Biochemist: The target is a DUF4402 domain-containing protein from an unclassified Cetobacterium, possibly just one domain of it: MRKILMLSTLFGVVSLNLLSNEGQSNQAIMQINAKVLKPLTVKADKDLEFGDILPGTFNQAFSSFSLQGESNSKVRITFEGVKSEGDSFRVPLKNGNNSFTILFNCTQINKPGEWITPGNDVIELSDSGKQILNIAASTDVSRDQAPGIYSGNFTLKARYN

The starting minibinder is: MSVLEEIEKVLEELFEIVMTIKFAIKRLKKRRGELEKRGKKPIKKPPNIDDALIEIEEKLKKLEEQEKEFEKLMEEVSKYLKEEEAAQ

Computed backbone of the complex, before any changes:
């Protein structure tokens, strides 16, 4: 037999053994992966300004929050400094010992009428990583409300879900 | 201003209009209830309040339909822009 034929036969046997053993290894690869998300930022786009109001009147104001972060992600939001009431949130405005409350509603700009509540508090960022939360606020001021400058605040907190 | 930003501005404006109307409806219903309670006996509701509520609620429904159409338009425009970028 020629040396080339013996070498080809030996090489074929070794190759077959290597192929049959590749799926039955005493080794395993652990793949390690991680994703670093873009920082999540939130801003109030403007103050909620009711302006000059008269006692015994109904008043309204509008604003929004802008969020920026990881594209196509889900974000859980929480309002602090509020008291939940149905689809709305209450916030006190104060001047010393005098106070009155406002109510506000919040929704994603692309889902009007779907109110954010403690039970529905997950929002979506767009392909550009953007979301706008629209705020509509109202108050019905007592005829006996003391004059003065009233103020308050509340906080939006956001985290990746 | 991009087309998406223009649509967002329209949606914001519609939201303010819709909420203004919802606040008006809430006030009218509250006023109607106060007038009924003040009477303490079967008295007629002011006819103009009930008729105004029917008309305003019908108009609100039409505006809410428009909000949904602009929401849908924003989704469609976003899809086109993504597909156009992917094809380039």
């Amino acid at each position: 037999m020629r040396k080339i034929l013996m070498l080809s036969t030996l090489f074929g046997v070794v190759s077959l053994n290597l192929l049959s053993n590749e799926g039955q290894s005493n080794q395993a690869i652990m793949q390690i992966n991680a994703k670093v998300l873009k920082p999540l930022t939130v801003k109030a786009d403007k103050d909620l300004e009711f302006g000059d109001i008269l006692p015994g009147t109904f008043n309204q104001a509008f604003s929004s929050f802008s969020l920026q972060g990881e594209s196509n992600s889900k974000v859980r939001i929480t309002f602090e400094g509020v008291k939940s009431e149905g689809d709305s949130f209450r916030v006190p405005l104060k001047n010393g010992n005098n106070s009155f409350t406002i109510l506000f509603n919040c929704t994603q700009i692309n889902k009007p009428g779907e109110w954010i509540t403690p039970g529905n508090d997950v929002i979506e960022l767009s392909d550009s990583g953007k979301q706008i939360l629209n705020i509509a606020a109202s108050t019905d001021v007592s005829r006996d409300q003391a004059p003065g400058i009233y103020s308050g605040n509340f906080t939006l907190k956001a985290r990746y879900n | 201003m991009s087309v998406l930003e223009e649509i967002e501005k329209v949606l914001e404006e519609l939201f303010e209009i819709v909420m203004t109307i919802k606040f008006a409806i809430k006030r009218l219903k509250k006023r109607r209830g106060e007038l009924e309670k003040r009477g303490k006996k079967p008295i007629k509701k002011p006819p103009n309040i009930d008729d105004a509520l029917i008309e305003i609620e019908e108009k609100l429904k039409k505006l809410e339909e428009q909000e949904k159409e602009f929401e849908k338009l924003m989704e469609e425009v976003s899809k086109y822009l993504k597909e156009e970028e992917a094809a380039q």

Structural biologist: Every structure and outcome here is a computed prediction, unverified by experiment.

Biochemist: The first candidate changes the binder's phenylalanine 23 to methionine and arginine 27 to lysine, both in helix 1. Phe23 lies against the target's Phe58, Gln60, Phe62 and Ala136 through Ser138, while Arg27 touches Phe58. I claim better predicted binding. Agree or disagree?

Structural biologist: Disagree; it is predicted to bind worse. Lys27 still meets Phe58, but Met23 reaches only Phe58 and Gln60. The hydrogen bond to Gln60 passes from the binder's Thr20 to its Met19 backbone. A flexible chain probably covers these strands less well than a ring.

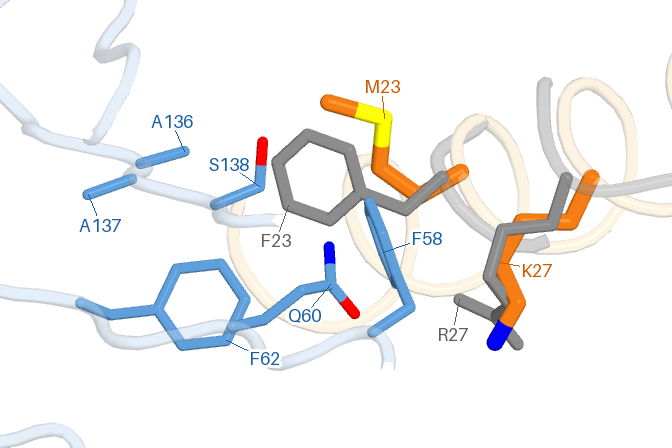
Phenylalanine 23 to methionine and arginine 27 to lysine near target Phe58, Gln60 and Phe62, with old side chains gray, new ones orange and target residues blue. These views use one predicted model apiece and draw its polar contacts as dashes; the text follows the consensus of the predictions, so the two can differ.

Biochemist: Next, leucine 11 to phenylalanine and glutamate 16 to arginine. The originals touch the target's Ile109 and Phe62, respectively. Would this outcompete the current lead, our starting design?

Structural biologist: No, it would plausibly lose badly. The model finds no convincing binding arrangement, so there are no contacts to explain why.

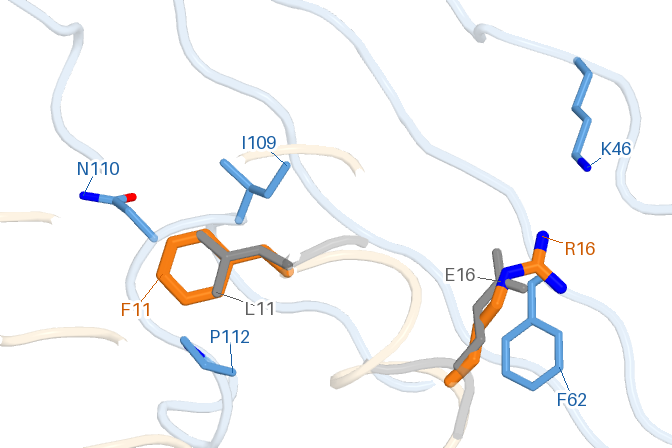
Leucine 11 to phenylalanine and glutamate 16 to arginine, with target Lys46, Phe62 and Ile109.

Biochemist: Take leucine 11 to isoleucine, glutamate 12 to arginine and phenylalanine 23 to histidine. Leu11 meets the target's Ile109, Glu12 grazes Ile109 and Asn134, and Phe23 covers the patch around Phe58. Summarise the predicted consequence.

Structural biologist: Greatly reduced predicted binding, without a reliable placement. Polar histidine may suit that aromatic patch poorly, though any of the replacements could be responsible.

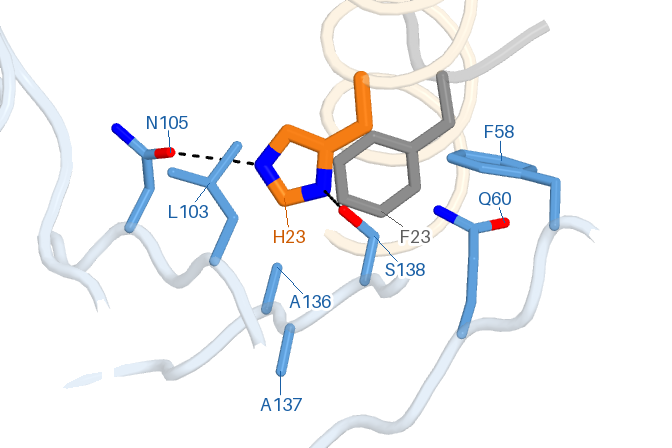
Phenylalanine 23 to histidine, with target Phe58, Gln60 and Ala136.

Biochemist: Good or bad for predicted binding: leucine 11 to asparagine with phenylalanine 15 to glutamate? Leu11 touches the target's Ile109, and Phe15 sits against Thr107, Trp115 and Asn134 through Ala136.

Structural biologist: Very bad, by prediction. The binder's position becomes uncertain. Burying an amide and a charge in place of greasy side chains probably costs too much lost hydration.

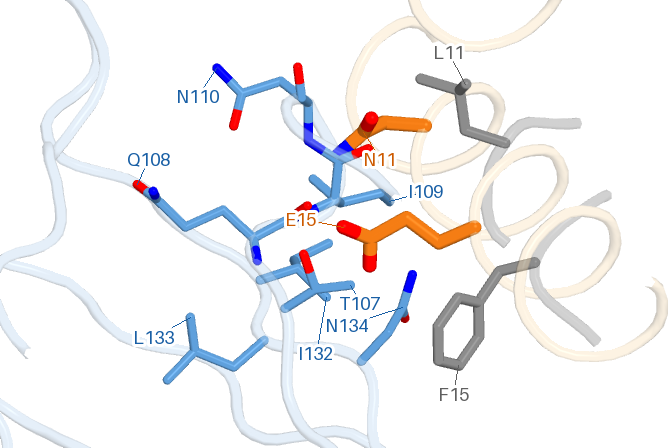
Leucine 11 to asparagine and phenylalanine 15 to glutamate, overlaid on the earlier pose near target Thr107, Ile109 and Asn134.

Biochemist: Now glutamate 16 to aspartate, phenylalanine 23 to leucine and, in helix 2, glutamate 67 to glutamine. The originals contact the target's Phe62, the Phe58 patch and Pro112, respectively. I claim a better predicted binder.

Structural biologist: Disagree; it is expected to bind far worse, and no dependable complex emerges. Leucine remains hydrophobic but lacks a broad, flat face, which may matter here, although its effect isn't isolated.

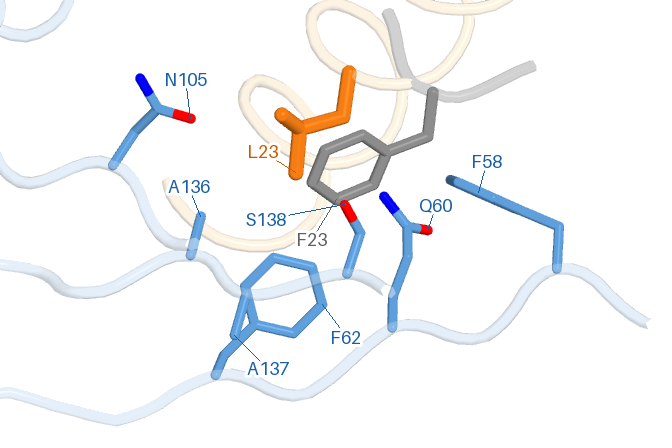
Phenylalanine 23 to leucine, with target Phe58, Gln60 and Phe62.

Biochemist: Consider glutamate 16 to tryptophan, methionine 19 to tyrosine and methionine 74 to asparagine. Glu16 touches the target's Phe62, Met19 nestles among Phe62, Trp115 and Ala136, and Met74 meets Asn110. Would this outcompete the current lead?

Structural biologist: No, it would plausibly lose by a wide margin. The model cannot dock it with confidence. Bulky rings on neighbouring helical turns might crowd the target around Phe62.

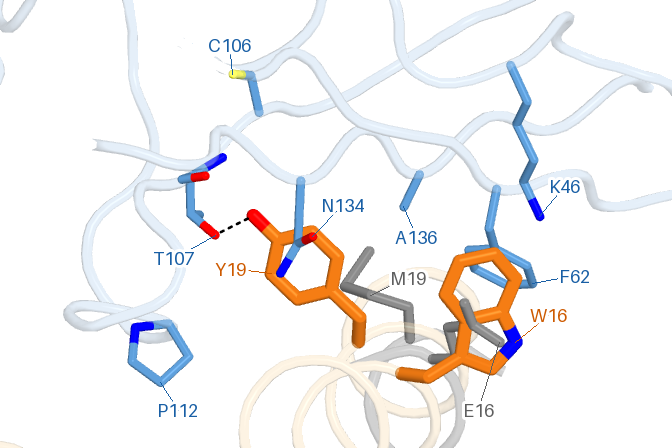
Glutamate 16 to tryptophan and methionine 19 to tyrosine, with target Lys46, Phe62 and Ala136.

Biochemist: What is the predicted consequence of glutamate 12 to isoleucine with glutamate 16 to lysine? Glu12 only brushes the target's Ile109 and Asn134, while Glu16 rests against Phe62.

Structural biologist: Enhanced predicted binding, so this becomes the current lead. Ile12 settles against Ile109, and Lys16 keeps the Phe62 contact despite approaching the target's likewise positive Lys46. The added hydrophobic contact may help, but I can't separate the two replacements.

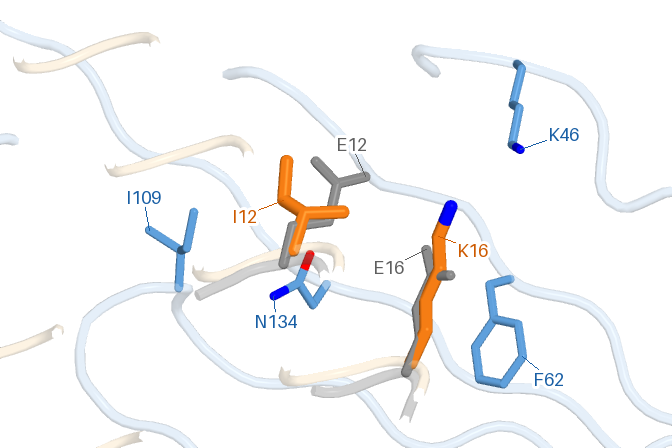
Glutamate 12 to isoleucine and glutamate 16 to lysine, with target Lys46, Phe62, Ile109 and Asn134.

Biochemist: On that new lead, take glutamate 8 to tyrosine, leucine 11 to isoleucine and arginine 27 to proline. Glu8 touches the target's Ile109 and Ile132 and forms a salt bridge with Lys130; Leu11 meets Ile109, and Arg27 meets Phe58. Good or bad?

Structural biologist: Very bad for predicted binding. Tyr8 and Ile11 preserve the isoleucine contacts, but the Lys130 bridge goes, as does one between the binder's Lys30 and the target's Asp140. Pro27 leaves Phe58 and, lacking a backbone amide hydrogen, may also distort the helix.

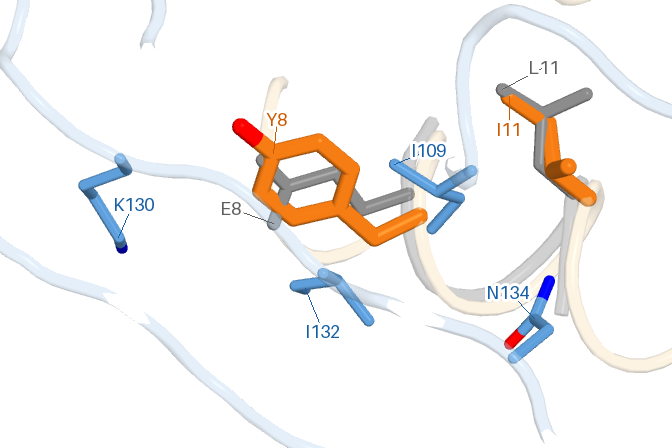
Glutamate 8 to tyrosine and leucine 11 to isoleucine, with target Ile109, Lys130 and Ile132.

Biochemist: Next come glutamate 8 to aspartate, leucine 11 to isoleucine and glutamate 71 to aspartate. Glu8 pairs with the target's Lys130, Leu11 touches Ile109, and Glu71 touches Asn110 and Pro112. I claim improved predicted binding.

Structural biologist: Disagree; the prediction is much worse. Asp8 and Ile11 touch only Ile109, Asp71 has no lasting contact, and the binder's Lys82 loses its salt bridge to the target's Asp127. Aspartate keeps the charge but is probably too short at these positions.

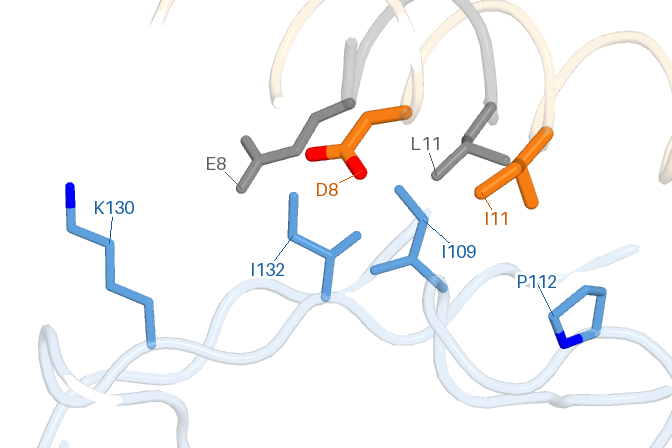
Glutamate 8 to aspartate and leucine 11 to isoleucine, with target Ile109, Lys130 and Ile132.

Biochemist: Would methionine 1 to serine, methionine 74 to glutamine and glutamate 85 to aspartate outcompete the current lead? Of the originals, only Met74 steadily touches the target, at Asn110.

Structural biologist: Yes, plausibly by a large margin, and all three carry forward. Ser1 stays free and Gln74 meets the target's Pro112. Asp85 hydrogen-bonds to Ser126, Ser128 and the backbone of Asp127 and Ser128. That network probably anchors the end of helix 2, though it isn't tested alone. The gain comes despite Asp127's like charge, and despite the binder's Ile12 leaving Ile109 and its Phe23 leaving Ala136 and Ala137.

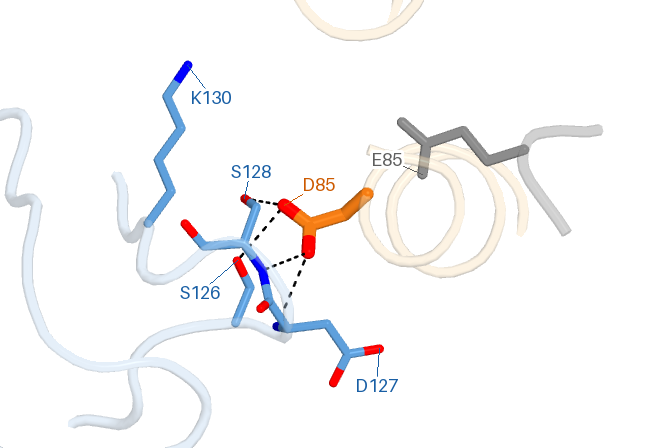
Glutamate 85 to aspartate near target Ser126, Asp127 and Ser128, with the old binder overlaid on the new pose.

Biochemist: Summarise the predicted effect of phenylalanine 15 to tyrosine with arginine 27 to serine. Phe15 occupies the target's surface around Thr107, Trp115 and Ile135; Arg27 leans on Phe58.

Structural biologist: Sharply reduced predicted binding. The binder shifts, Tyr15 loses Trp115 and Ile135, and Ser27 no longer holds the target. The extra hydroxyl may fit poorly, and serine is probably too short to reach Phe58.

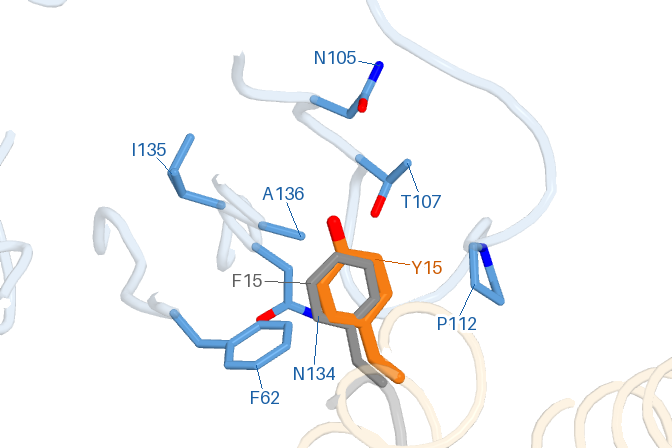
Phenylalanine 15 to tyrosine, with target Thr107, Asn134, Ile135 and Ala136.

Biochemist: Good or bad: leucine 11 to tryptophan, lysine 22 to arginine and leucine 81 to methionine? Leu11 touches the target's Ile109, Lys22 has no stable partner, and Leu81 skims Ile109 and Asn110.

Structural biologist: Bad for predicted binding. Yet Trp11 hydrogen-bonds to Ile109's backbone and reaches Pro112, Arg22 forms a salt bridge with the target's Asp87 and touches Trp115, and Met81 lies against Ile109 and Asn110. These added contacts don't explain the decline.

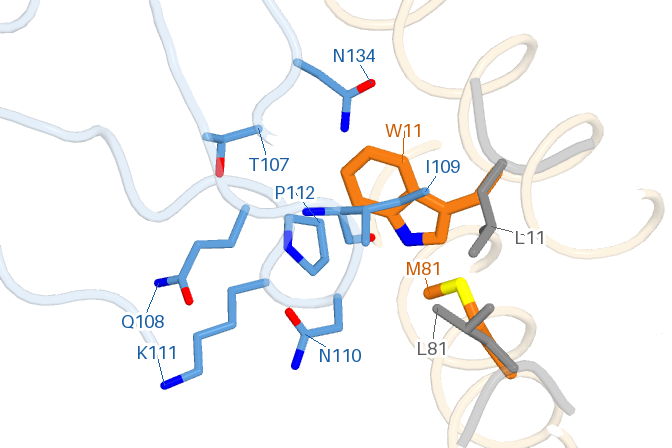
Leucine 11 to tryptophan and leucine 81 to methionine, with target Ile109, Asn110 and Pro112.

Biochemist: Now aspartate 85 to glutamate and alanine 86 to glutamate. Asp85 bonds to the target's Ser126–Ser128 stretch, and Ala86 grazes Asp127. I claim stronger predicted binding.

Structural biologist: Disagree; it is modelled as far weaker. Neither glutamate engages the target, and the binder's Gln74 leaves Pro112. The longer chain at 85 probably misplaces its carboxylate, while Glu86 may be repelled by Asp127.

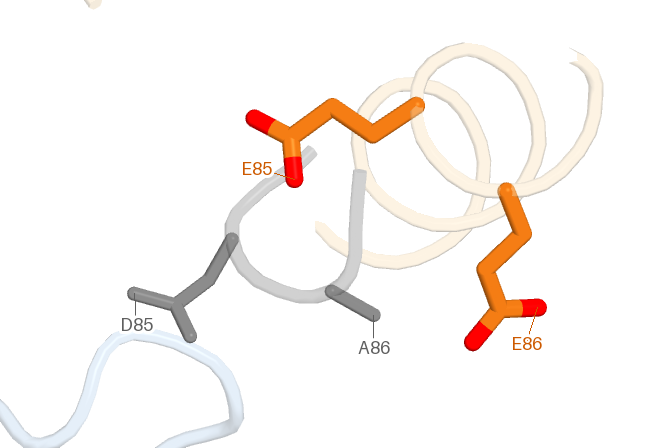
Aspartate 85 to glutamate and alanine 86 to glutamate, with the old binder overlaid on the new pose and no target residue near enough to draw.

Biochemist: Would glutamate 8 to glutamine, lysine 22 to methionine and arginine 27 to valine outcompete the current lead? Glu8 contacts the target's Ile109, Ile132 and Lys130, Lys22 is unengaged, and Arg27 touches Phe58.

Structural biologist: No, it would plausibly fall far behind. Met22 gains Trp115 and Val27 keeps Phe58, but neutral Gln8 loses Lys130. Elsewhere, the binder's Phe15 leaves Trp115, and its Met19 and Phe23 leave Phe62. Both the missing salt bridge and the altered packing may contribute.

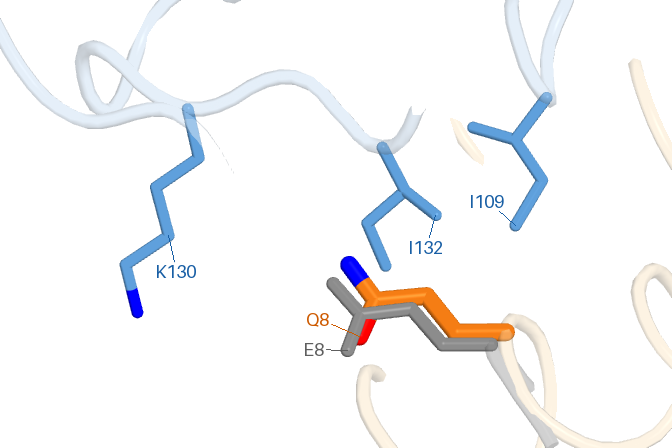
Glutamate 8 to glutamine, with target Ile109, Lys130 and Ile132.

Biochemist: Summarise the prediction for phenylalanine 15 to leucine, serine 78 to arginine and aspartate 85 to asparagine. Phe15 meets the target around Trp115, Ser78 lightly contacts Ile109 and Asn110, and Asp85 bonds to Ser126 through Ser128.

Structural biologist: Much reduced predicted binding, with no trustworthy orientation. Leucine offers less surface and asparagine accepts hydrogen bonds less strongly than aspartate, so both anchors may suffer. Arg78 could also contribute.

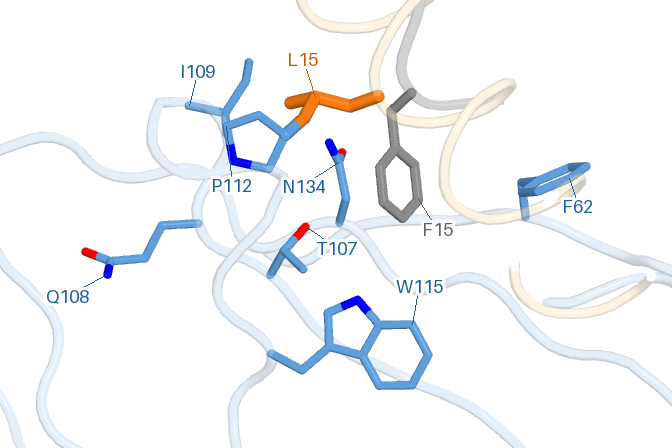
Phenylalanine 15 to leucine, with target Thr107, Trp115 and Asn134.

Biochemist: Good or bad: glutamine 74 to tryptophan with aspartate 85 to histidine? Gln74 touches the target's Pro112, while Asp85 holds the loop beside Ser126.

Structural biologist: Bad, the model predicts. Trp74 keeps Pro112, adds Thr107 and hydrogen-bonds to Ile109's backbone, but His85 merely touches Ser126, and the binder's Phe15 loses Trp115. Losing aspartate's hydrogen bonds probably outweighs the gains.

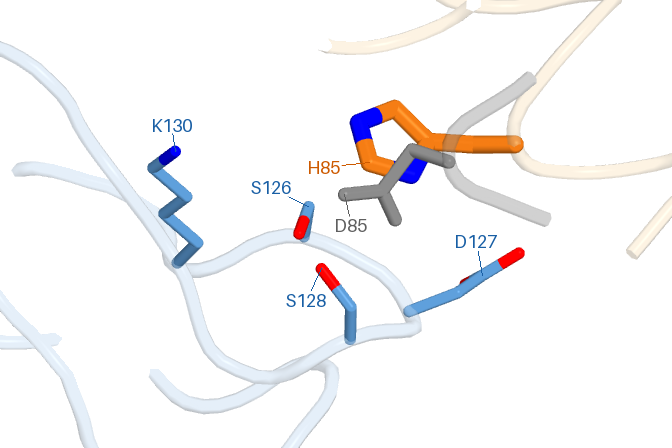
Aspartate 85 to histidine, with target Ser126, Asp127 and Ser128.

Biochemist: Which design comes out best overall?

Structural biologist: The one carrying Ser1, Ile12, Lys16, Gln74 and Asp85, predicted to bind far better than the start, with a confidently modelled interface: SSVLEEIEKVLIELFKIVMTIKFAIKRLKKRRGELEKRGKKPIKKPPNIDDALIEIEEKLKKLEEQEKEFEKLQEEVSKYLKEEDAAQ

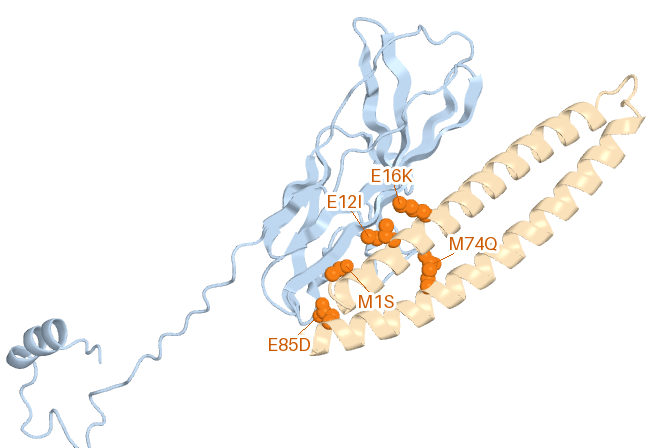
The final complex, with the target pale blue, the binder pale orange and side chains differing from the start as orange spheres.

Biochemist: So what does this target want from a binder?

Structural biologist: The predictions favor a hydrophobic stripe along helix 1: Leu11 against the target's Ile109, Phe15 against Thr107 and Trp115, Met19 between Phe62 and Trp115, and Phe23 across Phe58 and Phe62. Around it, the binder's Thr20 hydrogen-bonds to Gln60, Lys16 and Arg27 lay long chains against target rings, and Gln74 meets Pro112. Acid length seems to matter: glutamate at binder position 8 reaches Lys130, whereas aspartate at 85 fits the Ser126–Ser128 stretch.

The predictions disfavor replacing either phenylalanine, making the stripe polar, neutralising or resizing those acids, and putting proline in helix 1, although all of these come from combined replacements. Extra contacts alone do not guarantee better predicted binding.